The target, a DUF3892 domain-containing protein from Microbacteriaceae: MADYAVTGVTKDDDGDIVEVCGPWGKVSLVTAVQLLRIGSTFYVPLKNNRRADITEVRGTNRPYLRTNWDGTTKNNLEELDPC

The starting antibody Fv: VH: QVQLQQSDAELVKPGASVKISCKASGYSITDLFTHWAKQKPEQGLEWIGYIFAFLGSTKYNEKFKGKATLTADKSSSTAYMQLNSLTSEDSAVYFCKRSPEGHWGQGTTLTVSS VL: DIQMTQSPASLSVSVGETVTITCRASENIYSRLAWYQQKQGKSPQLLVYATDHLADGVPSRFSGSGSGTQYSLKINSLQSEDFGSYYCQHYYGSSSTFGGGTRLEIK

Modelled complex:
Amino acid sequence: MADYAVTGVTKDDDGDIVEVCGPWGKVSLVTAVQLLRIGSTFYVPLKNNRRADITEVRGTNRPYLRTNWDGTTKNNLEELDPC
Amino acid sequence: QVQLQQSDAELVKPGASVKISCKASGYSITDLFTHWAKQKPEQGLEWIGYIFAFLGSTKYNEKFKGKATLTADKSSSTAYMQLNSLTSEDSAVYFCKRSPEGHWGQGTTLTVSS
Amino acid sequence: DIQMTQSPASLSVSVGETVTITCRASENIYSRLAWYQQKQGKSPQLLVYATDHLADGVPSRFSGSGSGTQYSLKINSLQSEDFGSYYCQHYYGSSSTFGGGTRLEIK
């Protein structure tokens, strides 16, 4: 089970994340969700060797990804530069 | 312990082809990217491309399109790089690397000589 | 393609010294930079990814920094096992390029 560092995102015209990328390569949102479901992990590297883990959120239309569900911290994915 | 074993050194003539293997021992490469790099003696590293076995998808450095072909066999946990139409410029050590893990194979020395 | 200019090409230093190696990208790579160490006759090993994130098992005497087009690897209090070659690599966009390397030799 791989542990993917995410350093960039691709957004569609609506601002929704459709791809994630890192030093390993690039995958679509659909593929990232598939990998999460089989036990792989994704994270955003943070300063001081910390990390923000990425989870699947099963929305009404389609699943999406975020780094924090509880609303007390920004979604670190949204702040990443483009792939 | 994870091992990433590459095939043995090759000595071949110009114009030939070679297929270098990169086998993961102890687990699957299905959810891993396998990257390949070239290093000529006393020179730096060049990125060749990767294959993602989960989708069978590849990405190539433009310099190596037509020269290198990347494939993978999920059932044997083995990635392959085929190099075609070999010339002396292809003589180098070739590495595979599993990503995101960061482990590298031991290198395969290719010598293209008359 | 984005060119990576690495300096110095070689450096002769003593154990215990602090060393800084730099890489300059020809355009913004948005901190998508990794550092590798390669001992003679061996495979490269990942030291740093995402500019400043240490790979597992890498000693804290190594650190990375930078942004935009300018990046550095710093080695505090050099140990004898730190001699060898060092490479930066960008992984921004559709390609990847390594710097020319820095050979770190014992004085």
């Amino acid at each position: 089970m791989a542990d993917y560092a995410v350093t960039g995102v691709t957004k569609d015209d609506d601002g929704d994340i459709v791809e994630v990328c890192g030093p390993w390569g690039k995958v679509s949102l659909v593929t990232a969700v598939q990998l999460l479901r089989i036990g792989s992990t994704f994270y955003v590297p943070l300063k001081n060797n910390r990390r923000a883990d990425i989870t699947e959120v099963r929305g009404t239309n389609r699943p999406y990804l975020r780094t924090n569900w509880d609303g007390t911290t920004k979604n670190n994915l949204e702040e990443l530069d483009p792939c | 312990q994870v091992q990433l074993q590459q095939s043995d050194a090759e000595l071949v003539k110009p114009g030939a082809s070679v297929k270098i293997s990169c086998k993961a021992s102890g687990y699957s490469i299905t959810d891993l990217f396998t990257h390949w790099a070239k290093q000529k003696p006393e020179q730096g590293l060049e990125w060749i491309g990767y294959i993602f076995a989960f989708l069978g998808s590849t990405k190539y450095n433009e310099k190596f399109k037509g020269k290198a072909t990347l494939t993978a066999d999920k059932s044997s946990s083995t990635a392959y790089m085929q190099l075609n139409s070999l010339t002396s410029e292809d003589s180098a050590v070739y590495f595979c690397k599993r990503s995101p893990e960061g482990h590298w194979g031991q290198g395969t020395t290719l010598t293209v000589s008359s | 393609d984005i060119q990576m200019t690495q300096s110095p090409a070689s450096l002769s230093v003593s154990v215990g010294e602090t060393v800084t190696i730099t890489c300059r990208a020809s355009e913004n790579i948005y901190s998508r930079l990794a550092w590798y160490q390669q001992k003679q006759g061996k495979s490269p090993q990942l030291l740093v990814y995402a500019t400043d994130h240490l790979a597992d098992g890498v000693p804290s005497r190594f650190s990375g920094s930078g942004s935009g087009t300018q990046y550095s690897l710093k080695i505090n209090s050099l140990q004898s096992e730190d001699f060898g070659s060092y490479y930066c690599q960008h992984y921004y966009g559709s390609s990847s390029t390594f710097g020319g390397g820095t050979r770190l030799e014992i004085k």

Antibody residues are marked HC (heavy chain) or LC (light chain) and numbered sequentially along each chain; unmarked residues belong to the target. All structures are modeled, and every verdict on binding is a prediction drawn from those models, not a measurement.

The site spans strands, loops and a helix. HC Phe33 and HC Pro100 both meet the aromatic residues Tyr4 and Trp24, while CDR-H2 covers Val27 and the helical residues Thr31, Gln34 and Leu35. The LC reaches Thr7, the stretch from Tyr43 to Asn49 and the C-terminal loop. The starting Fv serves as the current lead until a variant outperforms it.

## Round 1: CDR-H3 and CDR-L3

HC Pro100Trp/LC Gly93Val replaces a proline nestled against Ala2, Asp3, Tyr4 and Trp24, and a glycine that grazes Cys83. The variant underperforms severely in silico.

HC Trp100 lies against Ala5, Pro23 and Trp24, and LC Val93 forms a main-chain hydrogen bond with Cys83. HC Leu32 gains Ala2, but HC Ser99 loses Trp24. The indole may be too large for the proline's niche, although the paired substitutions cannot be separated.

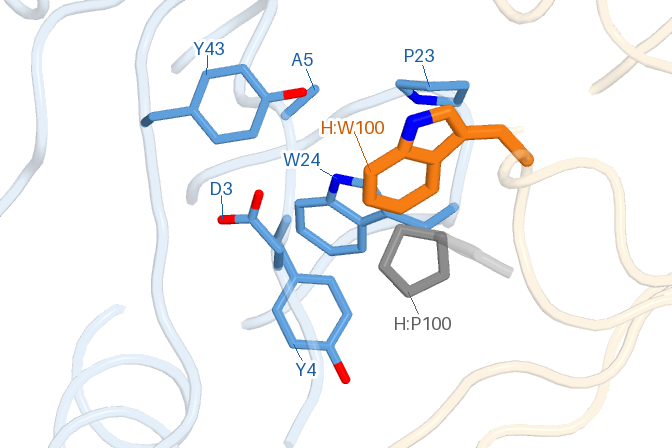
HC Pro100Trp near Tyr4, Pro23 and Trp24, with the old binder laid onto the new pose (old side chain gray, new orange, target residues blue). Here and below, any dashes link polar atoms that lie close in one sampled model; some don't hold up in repeat predictions, and the text doesn't count them.

## Round 2: CDR-H3

HC Pro100Phe alone changes the same proline beside Ala2, Asp3, Tyr4 and Trp24. It is predicted to destabilize the complex strongly.

The phenyl ring gives up those partners for Ala5 and Pro23. Hydrophobicity is apparently insufficient here, and proline probably contributes both a compact fit and a restrained loop backbone.

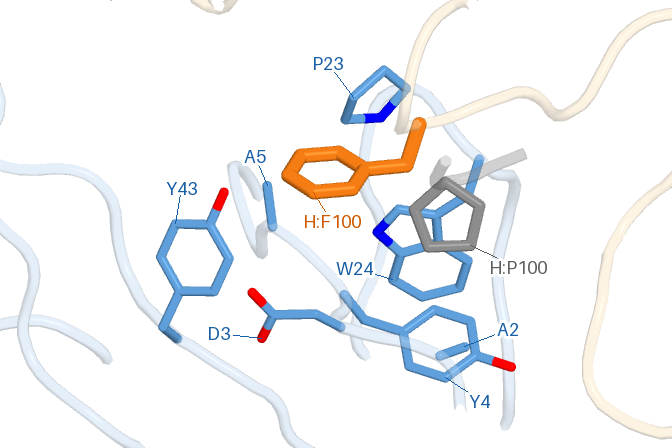
HC Pro100Phe with Ala2 through Ala5, Pro23 and Trp24.

## Round 3: CDR-H2

HC Phe54Val shortens a side chain that rests on Thr31, Gln34 and Leu35. In silico, the variant underperforms the current lead.

Valine makes no persistent target contact. Although also nonpolar, it likely lacks the reach and broad face needed to cover this side of the helix.

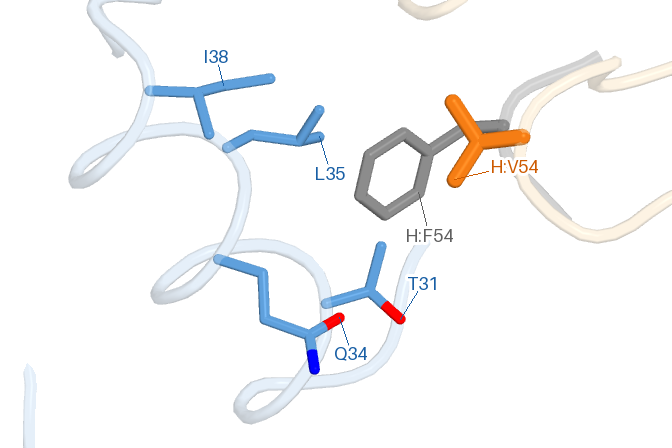
HC Phe54Val opposite Thr31, Gln34, Leu35 and Ile38.

## Round 4: CDR-H2 and CDR-L1

HC Tyr50Glu/LC Tyr30Lys puts charged residues in place of tyrosines that touch Gly25 and Asp81, respectively. The pair is predicted to destabilize the complex.

LC Lys30 still meets Asp81, but HC Glu50 only skims Trp24 and Gly25. Glycine leaves the target backbone open to a flat ring, and a carboxylate is plausibly a poorer cover for it.

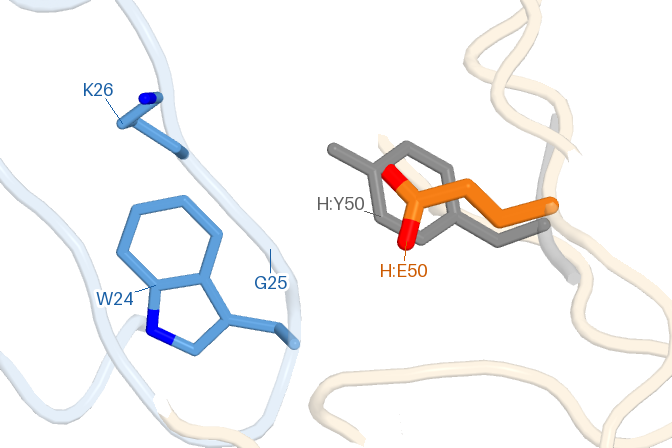
HC Tyr50Glu beside Trp24, Gly25 and Lys26.

## Round 5: CDR-H2 and CDR-L2

HC Phe52Gly/LC Asp52Tyr removes a ring seated on Val27 and Leu35, along with an aspartate in marginal contact with Asn49. The current lead outperforms this variant in silico by a wide margin.

HC Gly52 has no lasting partner, and HC Asp31 loses its hydrogen bond to Ala2. LC Tyr52 picks up Lys47, which apparently cannot make up for uncovering a hydrophobic patch.

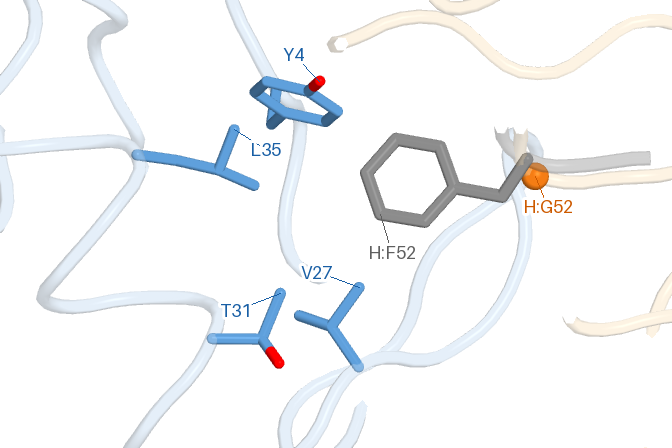
HC Phe52Gly with Tyr4, Val27, Thr31 and Leu35.

## Round 6: CDR-H1 and CDR-L1

HC Phe33Tyr/LC Tyr30Trp enlarges two aromatics, the first set among Tyr4, Trp24, Gly25 and Val27, the second against Asp81. Strong destabilization of the complex is predicted.

The variant cannot be placed reliably on the target, so its contacts offer no explanation. One possibility is that the snug site around HC Phe33 cannot accommodate a hydroxyl, though the LC tryptophan could also be responsible.

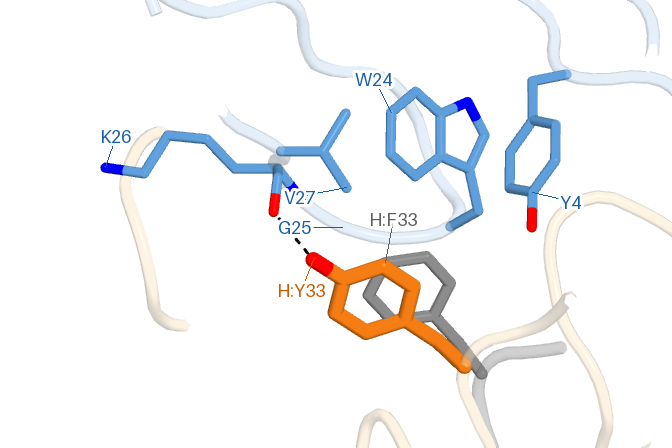
HC Phe33Tyr near Tyr4, Trp24, Gly25 and Val27.

## Round 7: CDR-H1 and CDR-H2

HC His35Tyr/HC Leu55Ser exchanges a histidine hydrogen-bonded to the Trp24 backbone and a leucine touching Thr31. The result underperforms heavily in silico.

HC Tyr35 bonds to the backbones of Trp24 and Gly25, yet HC Tyr50 loses Gly25 and HC Ser55 has no steady partner. Crowding by the larger ring, lost helix contact or both may outweigh the added hydrogen bonding.

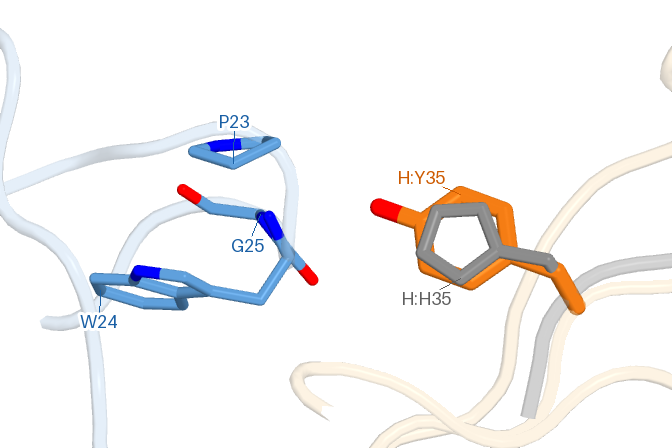
HC His35Tyr facing Pro23, Trp24 and Gly25.

## Round 8: CDR-H1 and CDR-H3

HC Phe33Gly/HC Pro100Leu alters both side chains that contact Tyr4 and Trp24 together. These substitutions are predicted to destabilize the complex greatly.

No dependable binding geometry emerges, so new contacts cannot be assigned. Removing the ring while releasing the proline's constraint presumably dismantles the packing around the target's aromatic pair.

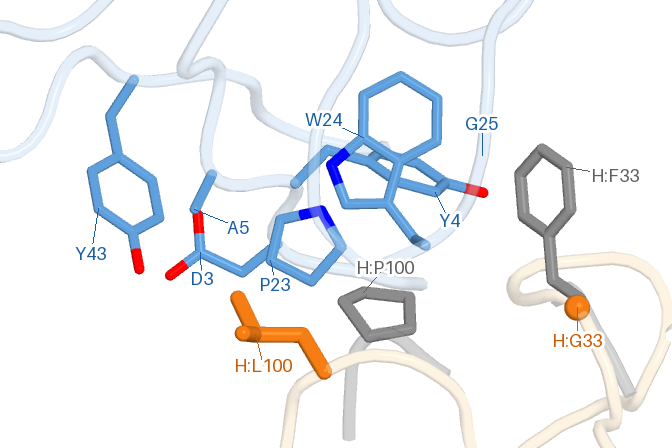
HC Phe33Gly/HC Pro100Leu around Tyr4, Pro23, Trp24 and Gly25.

## Round 9: CDR-H2 and CDR-L2

In HC Phe52Leu/LC His53Phe, the outgoing phenylalanine covers Val27 and Leu35, and the histidine meets Pro45 and Asn49. The variant underperforms in silico.

HC Leu52 only brushes its patch, while LC Phe53 contacts Pro45 and Leu46. Among wider shifts, HC Phe54 trades Thr31 for Ile38, HC Tyr50 bonds to the Lys26 backbone, and LC Tyr49 loses its bond to Tyr43. Together with round 5, this suggests that HC position 52 favors a full ring, though neither round isolates it.

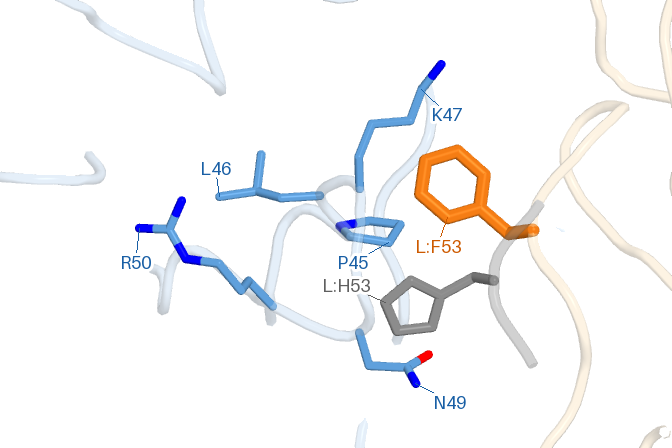
LC His53Phe alongside Pro45, Leu46 and Asn49.

## Round 10: CDR-H2

HC Tyr50Ser trims the ring lying over Gly25 to a small polar side chain. The prediction is a destabilized complex.

Serine does not engage the target consistently. This single substitution supports the inference from round 4 that aromatic cover of Gly25 is useful.

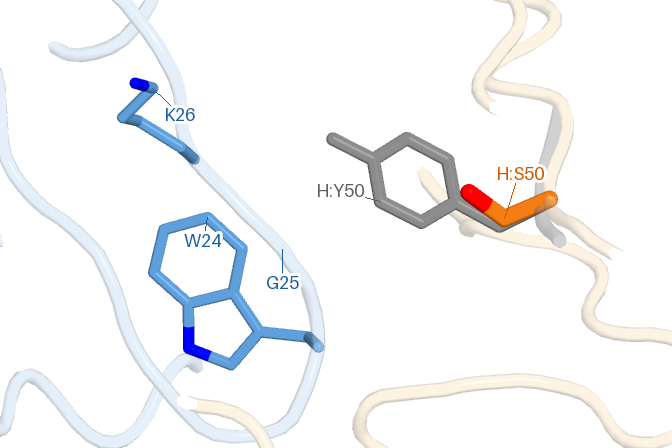
HC Tyr50Ser next to Trp24, Gly25 and Lys26.

## Round 11: CDR-H1

HC Asp31Met replaces an aspartate that hydrogen-bonds to Ser40 and the Ala2 backbone and, through its own backbone, to Tyr4. The variant outperforms the starting Fv in silico and becomes the current lead.

Methionine keeps the backbone bond to Tyr4 and exchanges the side-chain bonds for contact with Leu35 and Ile38. Polar groups must shed water before they pair, so burying nonpolar helix surface is probably worth more here than the bonds given up.

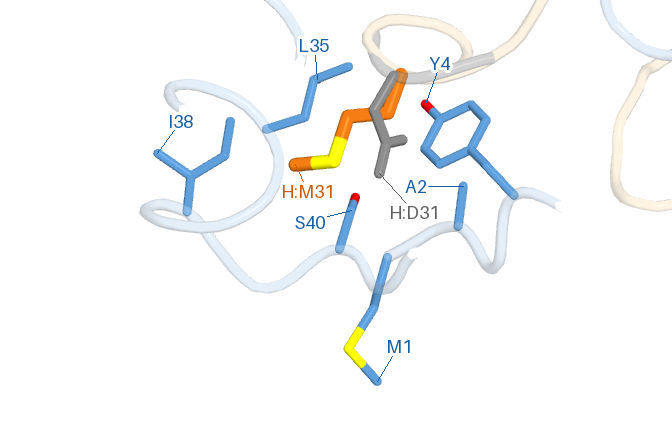
HC Asp31Met among Ala2, Tyr4, Leu35, Ile38 and Ser40.

## Round 12: CDR-H1 and CDR-L2

HC His35Trp/LC Ala50Leu adds bulk at the histidine bonded to the Trp24 backbone and at an alanine touching Pro45. It is predicted to destabilize the complex severely.

HC Trp35 preserves the bond and leans on Trp24, and LC Leu50 reaches Thr7 as well as Pro45. However, HC Tyr50 loses Gly25, and LC His53 and LC Leu54 both release Asn49. As in round 7, larger residues seem to gain contacts at their neighbors' expense.

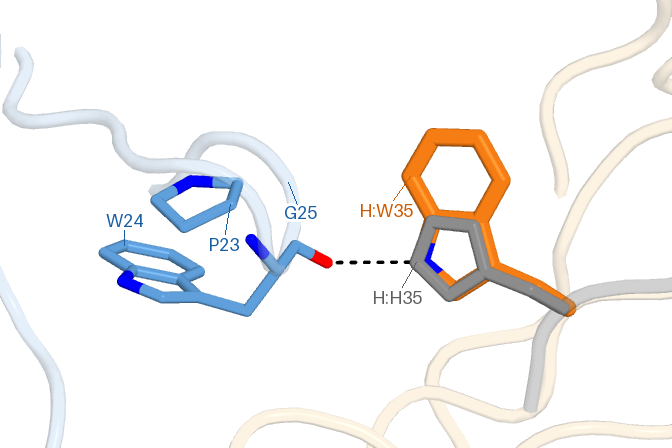
HC His35Trp with Pro23, Trp24 and Gly25.

## Round 13: CDR-H1 and CDR-H3

HC Leu32Tyr/HC Ser99Ala changes a leucine that scarcely reaches Ala2 and a serine lying against Trp24. The pair is predicted to stabilize the complex and joins HC Asp31Met in the current lead.

HC Tyr32 rests on Ala2 and hydrogen-bonds to the Met1 backbone. HC Ala99 retains Trp24, and HC Leu55 regains Thr31. The benefit may come from anchoring the target's N-terminus, from a less polar neighbor for its indole, or from both.

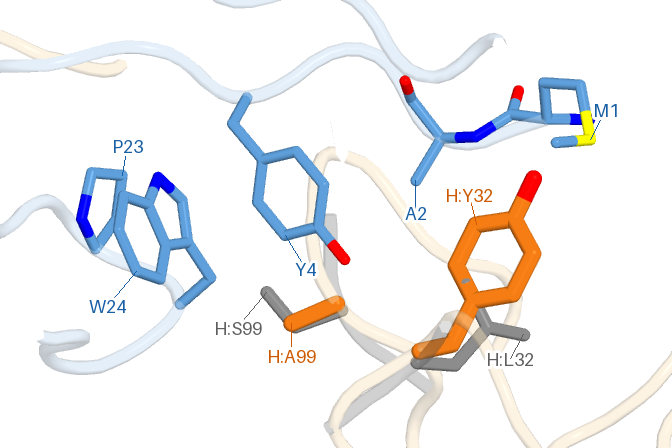
HC Leu32Tyr/HC Ser99Ala near Met1, Ala2, Tyr4 and Trp24.

## Round 14: CDR-H3 and LC framework

HC Pro100Met/LC Tyr49Thr replaces the proline beside Ala2, Asp3, Tyr4 and Trp24, plus a tyrosine that touches Ala5 and hydrogen-bonds to Tyr43. In silico, it underperforms the current lead by far.

HC Met100 engages Pro23 through packing and a main-chain bond, while LC Thr49 loses steady contact. New contacts appear at Trp24, Pro82 and Cys83, but HC Tyr32 and HC His35 lose their hydrogen bonds and HC Phe33 leaves Tyr4. The Fv appears to shift in a way that unseats CDR-H1.

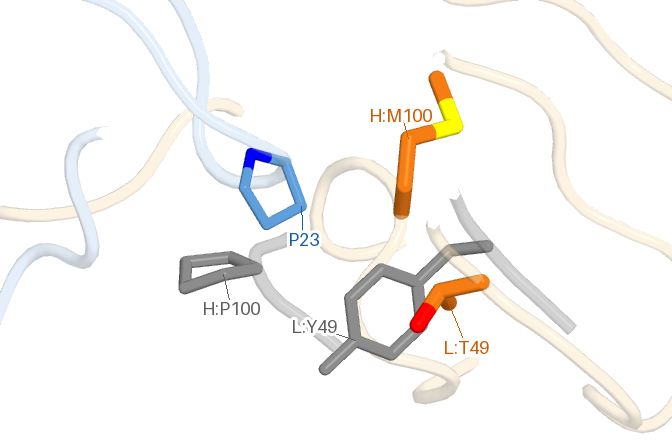
HC Pro100Met/LC Tyr49Thr and Pro23, with the old binder superimposed on the new pose.

## Round 15: CDR-H1 and LC framework

HC Tyr32Phe/LC Tyr49Asn deletes the hydroxyl bonded to Met1 and replaces the tyrosine serving Ala5 and Tyr43. The combination is predicted to destabilize the complex.

HC Phe32 touches Met1 and Ala2 without a hydrogen bond, and LC Asn49 contacts only Pro23. Either tyrosine's polar anchor may matter, as may the lost packing on Ala5.

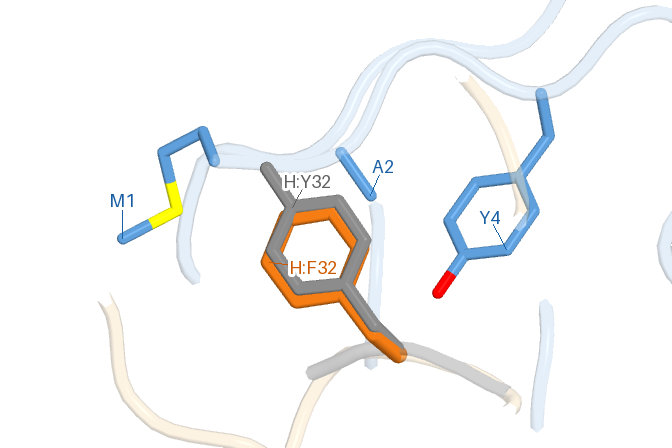
HC Tyr32Phe beside Met1, Ala2 and Tyr4.

## Round 16: CDR-H3 and CDR-L3

HC Pro100Phe/LC Gly93Ala substitutes the proline that meets Ala2 through Tyr4 and Trp24, and the glycine at the edge of Cys83. This variant underperforms sharply in silico.

HC Phe100 touches only Pro23. LC Ala93 makes a main-chain bond with Cys83, and nearby LC tyrosines gain C-terminal contacts, but LC Tyr49 loses Ala5 and Tyr43, and LC Arg32 no longer packs against Thr7. Given round 2, the proline substitution is the likely main cause.

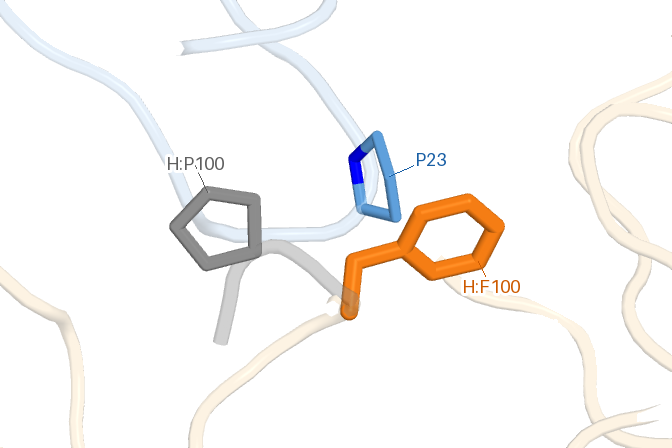
HC Pro100Phe and Pro23, with the old binder overlaid on the new pose.

## Round 17: CDR-L2 and CDR-L3

LC Ala50Gln/LC Tyr92Phe alters the alanine on Pro45 and a tyrosine that grazes Pro82 and Cys83. The variant performs about level with the current lead in silico and is not retained.

LC Gln50 contacts Thr7 instead, and LC Phe92 remains peripheral. LC His53 gains Leu46 as LC Tyr49 loses Ala5, so small gains and losses may cancel.

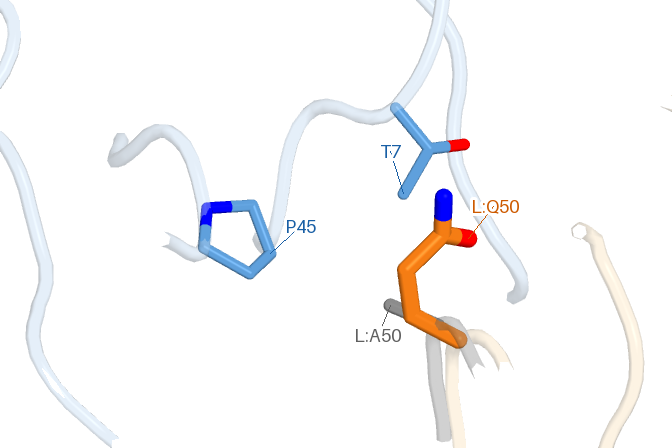
LC Ala50Gln with Thr7 and Pro45.

## The resulting design

The best design overall comes from round 13: VH: QVQLQQSDAELVKPGASVKISCKASGYSITMYFTHWAKQKPEQGLEWIGYIFAFLGSTKYNEKFKGKATLTADKSSSTAYMQLNSLTSEDSAVYFCKRAPEGHWGQGTTLTVSS VL: DIQMTQSPASLSVSVGETVTITCRASENIYSRLAWYQQKQGKSPQLLVYATDHLADGVPSRFSGSGSGTQYSLKINSLQSEDFGSYYCQHYYGSSSTFGGGTRLEIK

It carries HC Asp31Met/HC Leu32Tyr/HC Ser99Ala and far outperforms the starting Fv in silico, with a confidently modeled interface.

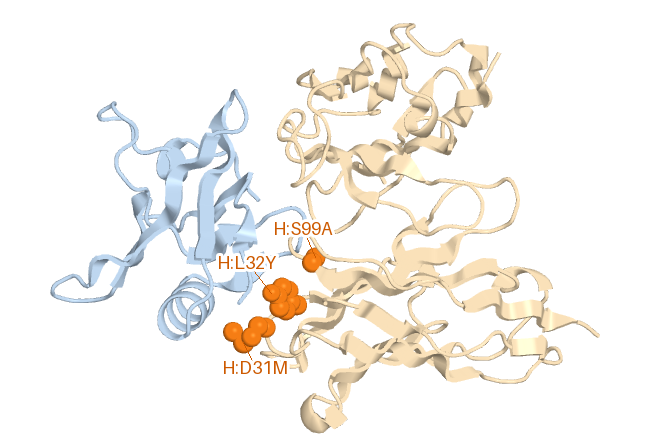
The whole final complex, with the target pale blue, the binder pale orange and side chains that differ from the start as orange spheres.

The predictions favor a close fit around Tyr4 and Trp24, supplied by HC Pro100, HC Phe33 and the backbone-binding HC His35, with a small residue such as alanine at HC position 99. Around this center they favor aromatics: HC Tyr50 over Gly25, HC Phe52 on Val27 and Leu35, and HC Phe54 along the helix. A flexible nonpolar side chain at HC position 31 reaches Ile38, while HC Tyr32 and LC Tyr49 combine packing with hydrogen bonds to Met1 and Tyr43. LC Arg32, never varied, bonds to the backbones of Thr7, Asp81 and Pro82. The evidence is most direct at HC positions 31, 50, 54 and 100, where substitutions occur alone.

The models disfavor replacing HC Pro100 with larger hydrophobic residues and shrinking the CDR-H2 aromatics. Paired substitutions also argue against altering HC Phe33, enlarging HC His35 or shortening LC Tyr49. Extra contacts at the rim, such as those to Cys83, are not predicted to compensate for a disturbed fit at Tyr4 and Trp24.